The starting design was an 82-residue minibinder that laid two helices against a TIGR00725 family protein, covering one of the target's helices and the edge of a nearby loop. All the structures and binding effects described here came from computation, and none was measured.

The target sequence: MQIGVIGAARASEEEYRRAVKVGELIARAGAVLICGGLEGVMEAASLGAKRAGGRRVGIIPGYEKRDANPYVDIVIATGMGHARNAIVAASSDALIAIGGEMGTLSEIAFALKLGKKVVGLETWDIPGVIRVKTPEEAVKIAIS

The starting binder: SVPRARREFEQIRNAMGVARDLLNELIEEGKVGSETFAELVGMARLFLKQMRKRAEMLKGDKEVERTVKEAEELVKYFESLQ

A model of the two together, with the target as the first chain:
Amino acid sequence: MQIGVIGAARASEEEYRRAVKVGELIARAGAVLICGGLEGVMEAASLGAKRAGGRRVGIIPGYEKRDANPYVDIVIATGMGHARNAIVAASSDALIAIGGEMGTLSEIAFALKLGKKVVGLETWDIPGVIRVKTPEEAVKIAIS
Amino acid sequence: SVPRARREFEQIRNAMGVARDLLNELIEEGKVGSETFAELVGMARLFLKQMRKRAEMLKGDKEVERTVKEAEELVKYFESLQ
């Protein structure tokens, strides 16, 4: 099972801590973490999954594997820029969106278009997104 | 702040472009009546609301004003298909 985590490249301290917990729980559930491979929420979730011994795939927008955060174990350098967000959504069985940053909106749109379950942790009230208040709820719903 | 509002406006404009393209795909697929179509129209309405909010902080910028007007017409168009 492959679970996508999306969120801001500049995470608040609270968003970072929640993303670490989400990543940890994904790994403990035996699922593979899929993310955009960069900073903020993506980095935090990668860190949490690494600590729990899970697999972590980073799908980055550029050409250079070294641009990935240090906690991703498998880097896919797409060179597709913004279009890489569709690959993240398509590669996930479900997605967890963390926080209310505007940078995640296109990924949510792709996910919904593809019929993917999207769970929102501290997100806006978006049609089709299942809003939850805790990392535990988010992962439980995403893997169910 | 004005710099943050401008950055966020551009991010939302990008997301609106994605929503437009996906909605057009659904129209071509004959899926106007689908739950997915309704969800994406809902997202487009949300994007417009958030664009307007940032545009208030960017008053006087003619490109911002034009972009919001285009987004309003786009949302109106997709809503008319429901």

On the binder's first helix, Q11 and I12 rested on target M102, while E8 sat near a like charge, target E101. Binder A15, V18 and L22 followed the target helix across L105, S106, A109 and F110. Farther along, binder L22 and L26 leaned on target K113, which formed salt bridges with binder E25 and E29.

From the second helix, binder T36 and L40 also met that lysine, and M43 reached among target I108, A109, L112 and I126. Binder E39, F47 and Q50 touched target G128, L105 and M102, respectively. Each candidate was made from the best design so far, the incumbent, and compared with it.

Introduced into the starting design, L22M and E29Q produced a large loss in predicted binding. Binder L22 had lain against target A109, F110 and K113, and methionine replaced its branched shape with a flexible chain. Glutamine removed the charge that E29 had offered target K113. The candidate could not be placed reliably on the target, and either mutation could have been responsible.

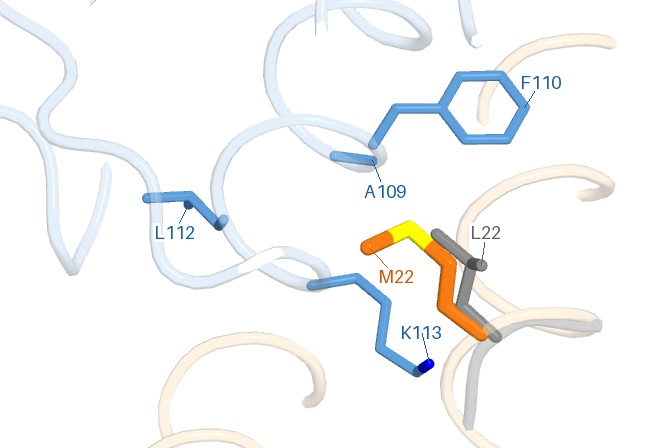
L22M laid onto the incumbent's pose, with the old side chain in gray, the new one in orange and target A109, F110, L112 and K113 in blue. Dashes in these pictures mark polar contacts in a single prediction; the discussion ignores those that don't recur across predictions.

The V18L candidate had much lower predicted affinity than the incumbent. On the first helix, valine had fitted against target S106 and F110. Leucine is also hydrophobic but reaches farther, so crowding was a possible cause, although no dependable bound structure emerged to show it.

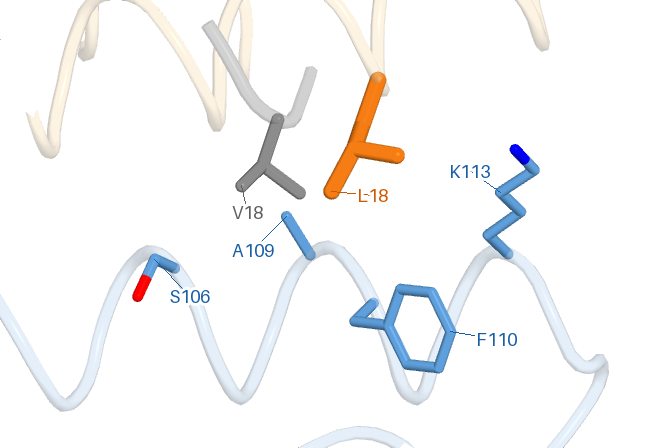
V18L beside target S106, A109, F110 and K113.

With E25Y and L26Y, computed binding moved sharply downward. Both first-helix positions had engaged target K113, the glutamate through its charge and the leucine through packing. Tyrosines could not keep the salt bridge and may have been too bulky side by side, but their own contacts remained uncertain.

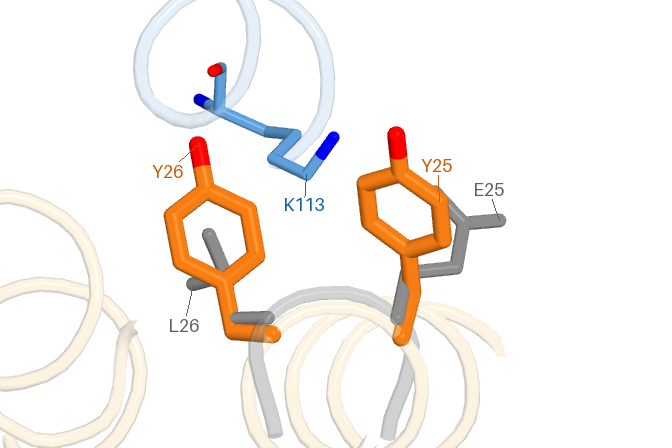
E25Y and L26Y near target K113, overlaid on the incumbent's pose.

There was reason to expect that L40E made binding far weaker. This second-helix leucine had sat against target A109 and K113. A glutamate near a lysine can look attractive, yet much of lysine's side chain is hydrocarbon, and taking a charge out of water is costly. That cost plausibly explained why the candidate found no convincing bound position.

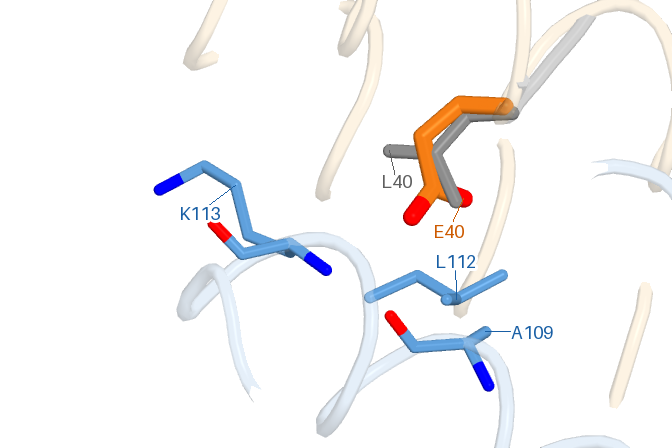
L40E superimposed on the incumbent's pose, with target A109, L112 and K113.

With V18Q and M43I, the binder may well have bound less avidly, according to the prediction. Glutamine put a polar group where valine had met target S106 and F110. On the second helix, isoleucine shortened the side chain that had reached target I108, A109, L112 and I126. The modelled complex was too uncertain to show which change mattered.

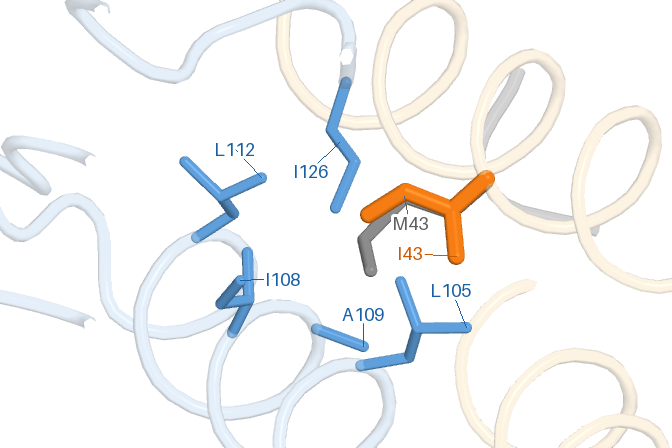
M43I among target L105, I108, A109, L112 and I126.

For the candidate carrying E8V and L22R, the interface was predicted to bind far worse. Valine removed a negative charge near target E101, which in principle should ease repulsion. Arginine, however, brought a positive charge to a position that had faced target A109, F110 and the positive K113. That seemed the likelier problem, though the mutations were not separated and no trustworthy placement emerged.

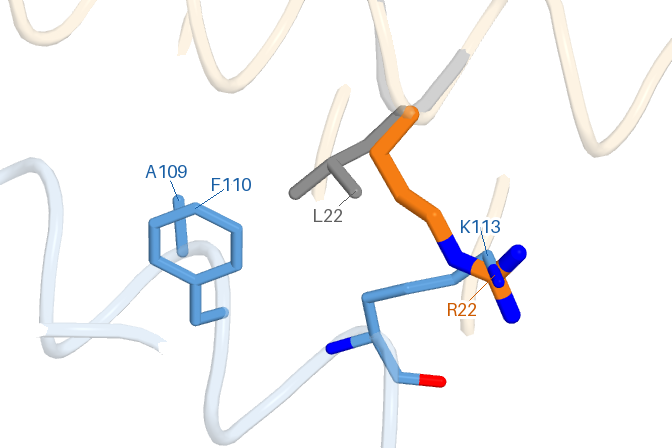
L22R laid onto the incumbent's pose beside target A109, F110 and K113.

Added to the incumbent, E39M and R54W produced a steep loss in modelled binding. Both lay on the second helix, where E39 had touched target G128 and R54 had only grazed target M102. Each exchanged a charged side chain for a hydrophobic one. The new arrangement was unresolved, and the modest original contacts did not explain so large a loss.

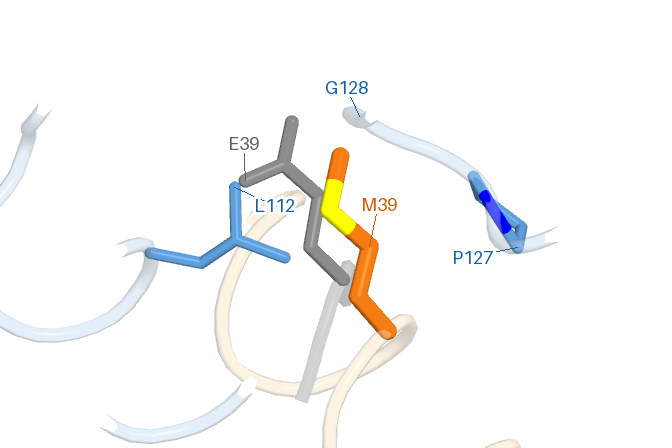
E39M near target L112, P127 and G128.

The candidate with E39R and F47H had lower predicted affinity than the incumbent. Arginine reversed the charge beside target G128, while histidine put a smaller, more polar ring where phenylalanine had covered target L105. Either could have loosened the second helix's hold, and there was no reliable complex to inspect.

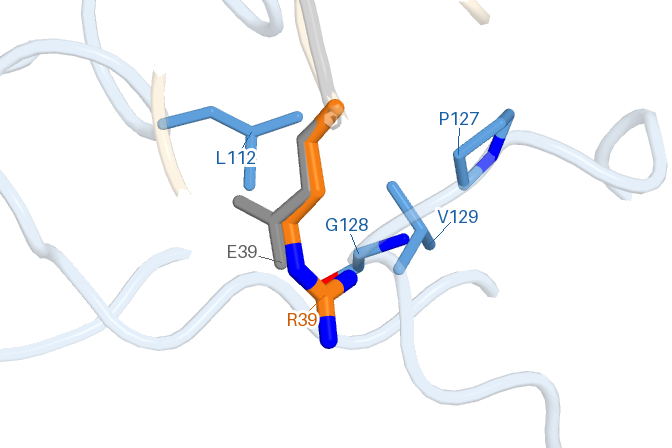
E39R overlaid on the incumbent's pose, with target L112, P127, G128 and V129.

For E8L together with E29D, the direction of predicted binding was steeply downward. Leucine removed the like charge near target E101. Aspartate kept the negative charge that had paired with target K113, but on a shorter side chain that may have struggled to reach it. Without a settled binding position, a cost from losing binder E8 was also possible.

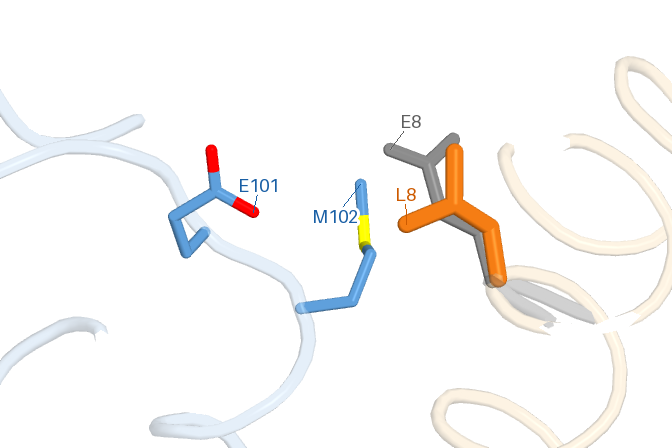
E8L set on the incumbent's pose next to target E101 and M102.

L22F and M43H were expected to make binding much weaker. Phenylalanine demanded more room than leucine had occupied against target A109, F110 and K113. Histidine brought a polar ring to the position facing the hydrophobic patch around target I108 and L112. Both were plausible mismatches, but the binder's placement was too doubtful to confirm either.

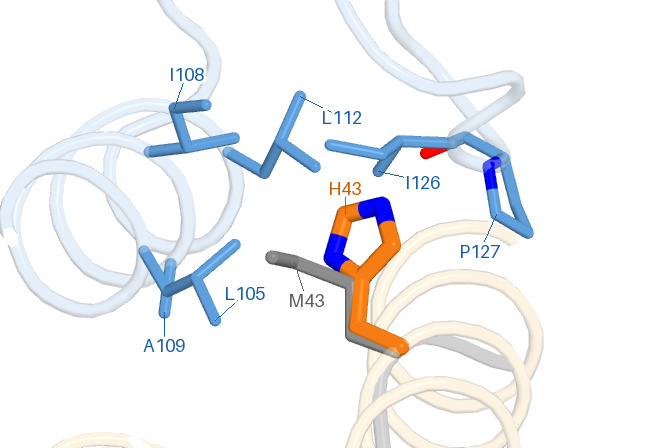
M43H laid onto the incumbent's pose among target L105, I108, A109, L112, I126 and P127.

With K31L, the prediction was that the binder may well have held the target less tightly. This lysine sat in a binder loop and had no consistent contact with the target, and the candidate had no clear bound arrangement. Contacts did not explain the result, though an exposed loop generally suits lysine better than leucine.

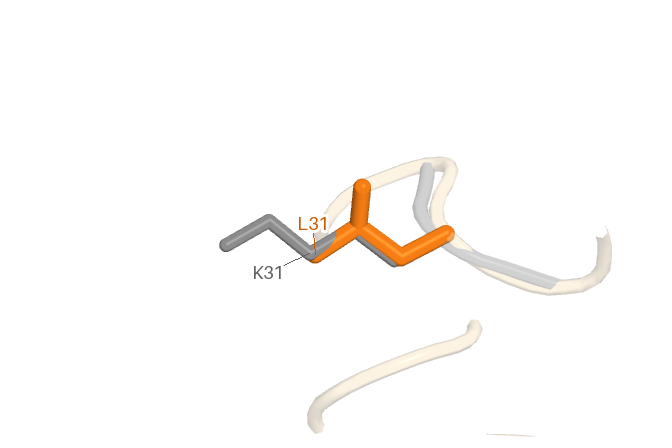
K31L, with no target residue close enough to be drawn.

For the F47W candidate, the modelled interface bound worse. Phenylalanine had rested on target L105, and tryptophan kept that contact while extending to target A109. Touching more of the target was therefore no guarantee of improvement. The larger ring may have fitted awkwardly between the helices.

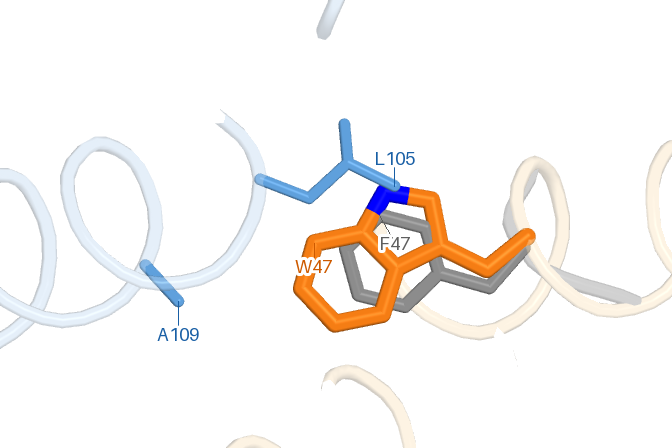
F47W against target L105 and A109.

Introduced together, E8M and G42F produced a large drop in computed binding. Methionine removed the charge near target E101, and phenylalanine added a bulky ring where a second-helix glycine had just brushed target P127. The ring may have crowded the target loop, but its effect was not isolated and the complex was poorly defined. The starting design remained the incumbent.

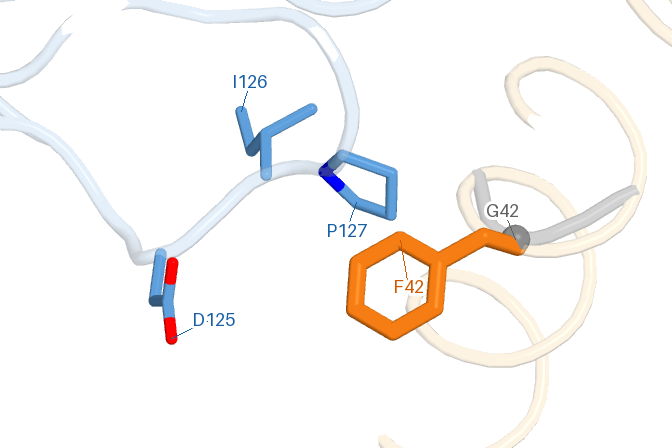
G42F superimposed on the incumbent's pose beside target D125, I126 and P127.

The T36Q candidate had higher predicted affinity than the incumbent. At this second-helix position, both threonine and glutamine lay against target K113, so the partner was unchanged. Glutamine is longer and generally more comfortable in a helix, and either property could have improved the fit. T36Q was carried forward.

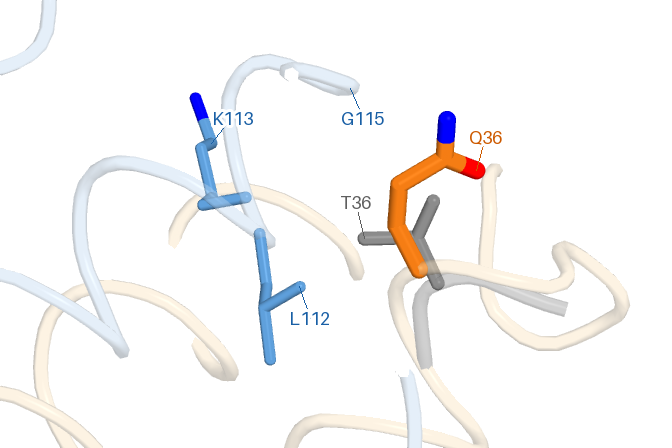
T36Q with target L112, K113 and G115.

A15Q and Q36V, made in that new incumbent, sent predicted binding sharply downward. The small first-helix alanine had sat against target L105, where glutamine may have lacked room. Valine replaced the newly adopted glutamine beside target K113 with a short, branched side chain shaped like the original threonine. No credible placement was obtained, and the blame could not be divided.

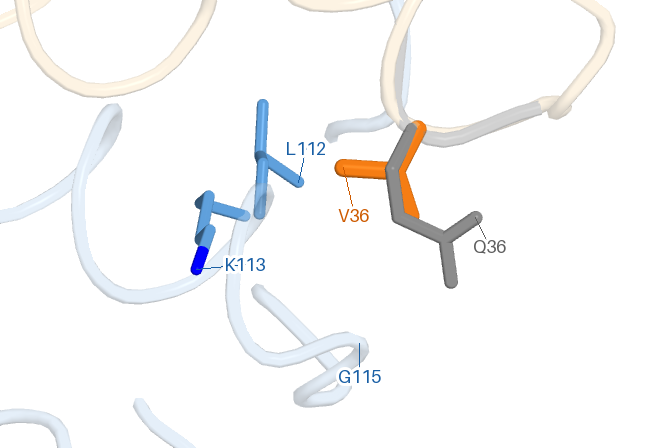
Q36V overlaid on the incumbent's pose near target L112, K113 and G115.

There was reason to expect that E39N and M43L made binding far stronger. At binder position 39, a shorter, neutral asparagine shifted the contact from target G128 to P127. At position 43, leucine settled on target A109, whereas methionine had also touched I108, L112 and I126. A compact hydrophobe and an uncharged neighbor may have seated the second helix better, but the gain belonged to the pair. Both joined T36Q in the incumbent.

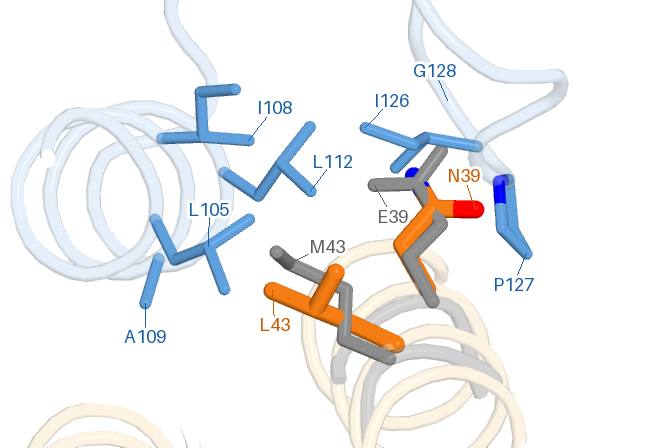
E39N and M43L with target L105, I108, A109, L112, I126, P127 and G128.

With I12L and F47I, the modelled binder may well have bound more avidly. Leucine kept position 12's contact with target M102, while isoleucine only skimmed target L105, which phenylalanine had covered. Elsewhere, binder N39 and L40 gained contact with target L112 and binder L43 reached target I126, while binder A15 left target L105. Removing the ring perhaps let the second helix settle differently, though neither mutation was tested alone. Both were kept.

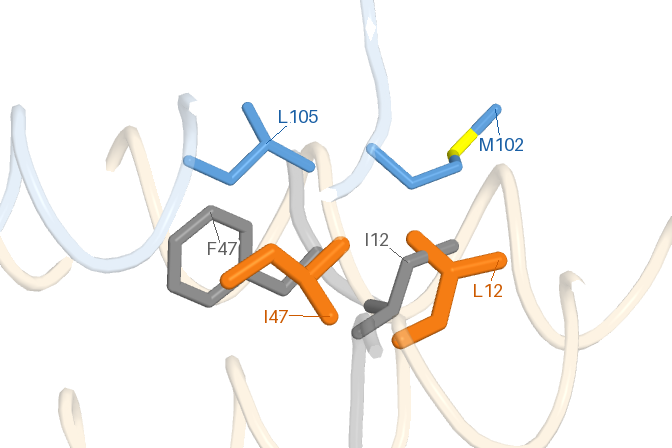
I12L and F47I beside target M102 and L105.

For the Q36G candidate, the interface was computed to bind worse. In the incumbent, glutamine lay against target K113 and G115. Glycine made only a glancing contact with target L112, and binder E25 also stopped packing against target K113. Lost side-chain contact and glycine's tendency to loosen helices were both reasonable explanations, and Q36 stayed.

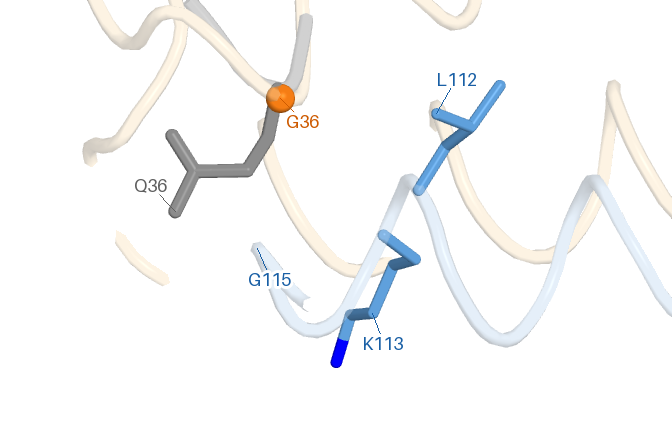
Q36G near target L112, K113 and G115.

Introduced into the incumbent, N39M produced a loss in predicted binding. Methionine kept the contact with target L112 but traded P127 for G128. Binder A15 regained target L105, while binder E25, Q36 and L43 lost their packing against target K113, G115 and I126, respectively. The earlier glutamate had also touched target G128, which suggested that longer side chains here seated the helix less well than asparagine did.

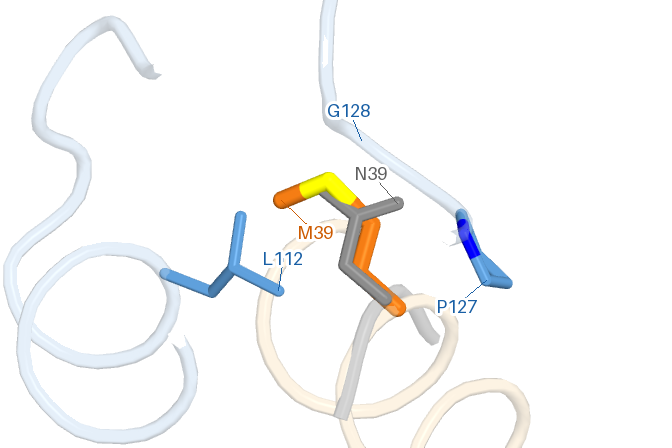
N39M with target L112, P127 and G128.

The best design overall carried I12L, T36Q, E39N, M43L and F47I. Its predicted binding was far better than that of the starting design, and its interface was modelled with confidence.

Its sequence: SVPRARREFEQLRNAMGVARDLLNELIEEGKVGSEQFANLVGLARLILKQMRKRAEMLKGDKEVERTVKEAEELVKYFESLQ

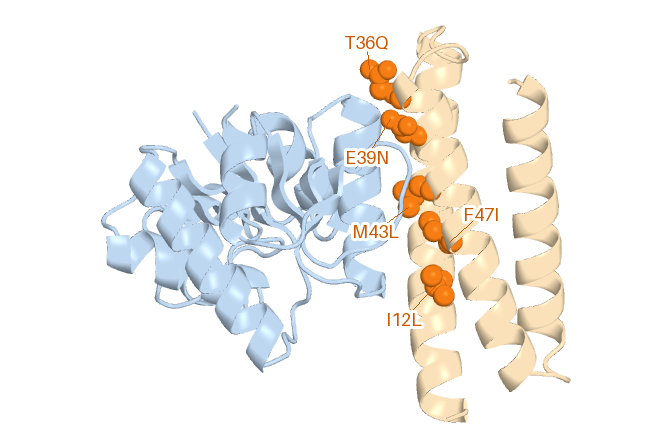
The whole final complex, with the target in pale blue, the binder in pale orange and the side chains that differ from the start as orange spheres.

The predictions favored a binder that covered the target helix with compact hydrophobic side chains. On the first helix, that meant V18 against target S106 and F110, and L22 against target A109, F110 and K113. On the second, it meant L40 and L43 across target A109, L112 and I126. Target K113 was met with both packing and charge, with binder L26 and L40 alongside it and E25 and E29 supplying salt bridges. At the other end, binder E8, Q11 and L12 gathered around target M102, binder L46 met target L105 and W124, and binder Q50 also touched that tryptophan.

Near the target's loops, the predictions favored neutral amides: glutamine at binder position 36 over threonine or glycine, and asparagine at 39 over methionine. The other single mutations argued against leucine at 18, a negative charge at 40, tryptophan at 47 and leucine in place of the loop lysine at 31. Paired mutations gave less direct reasons to avoid replacing binder L22, disturbing the glutamates around target K113 or adding bulk at binder positions 15 and 42. Across this surface, the predictions favored modestly sized hydrophobes in the middle, with acids around the target's lysine and amides beside its loops.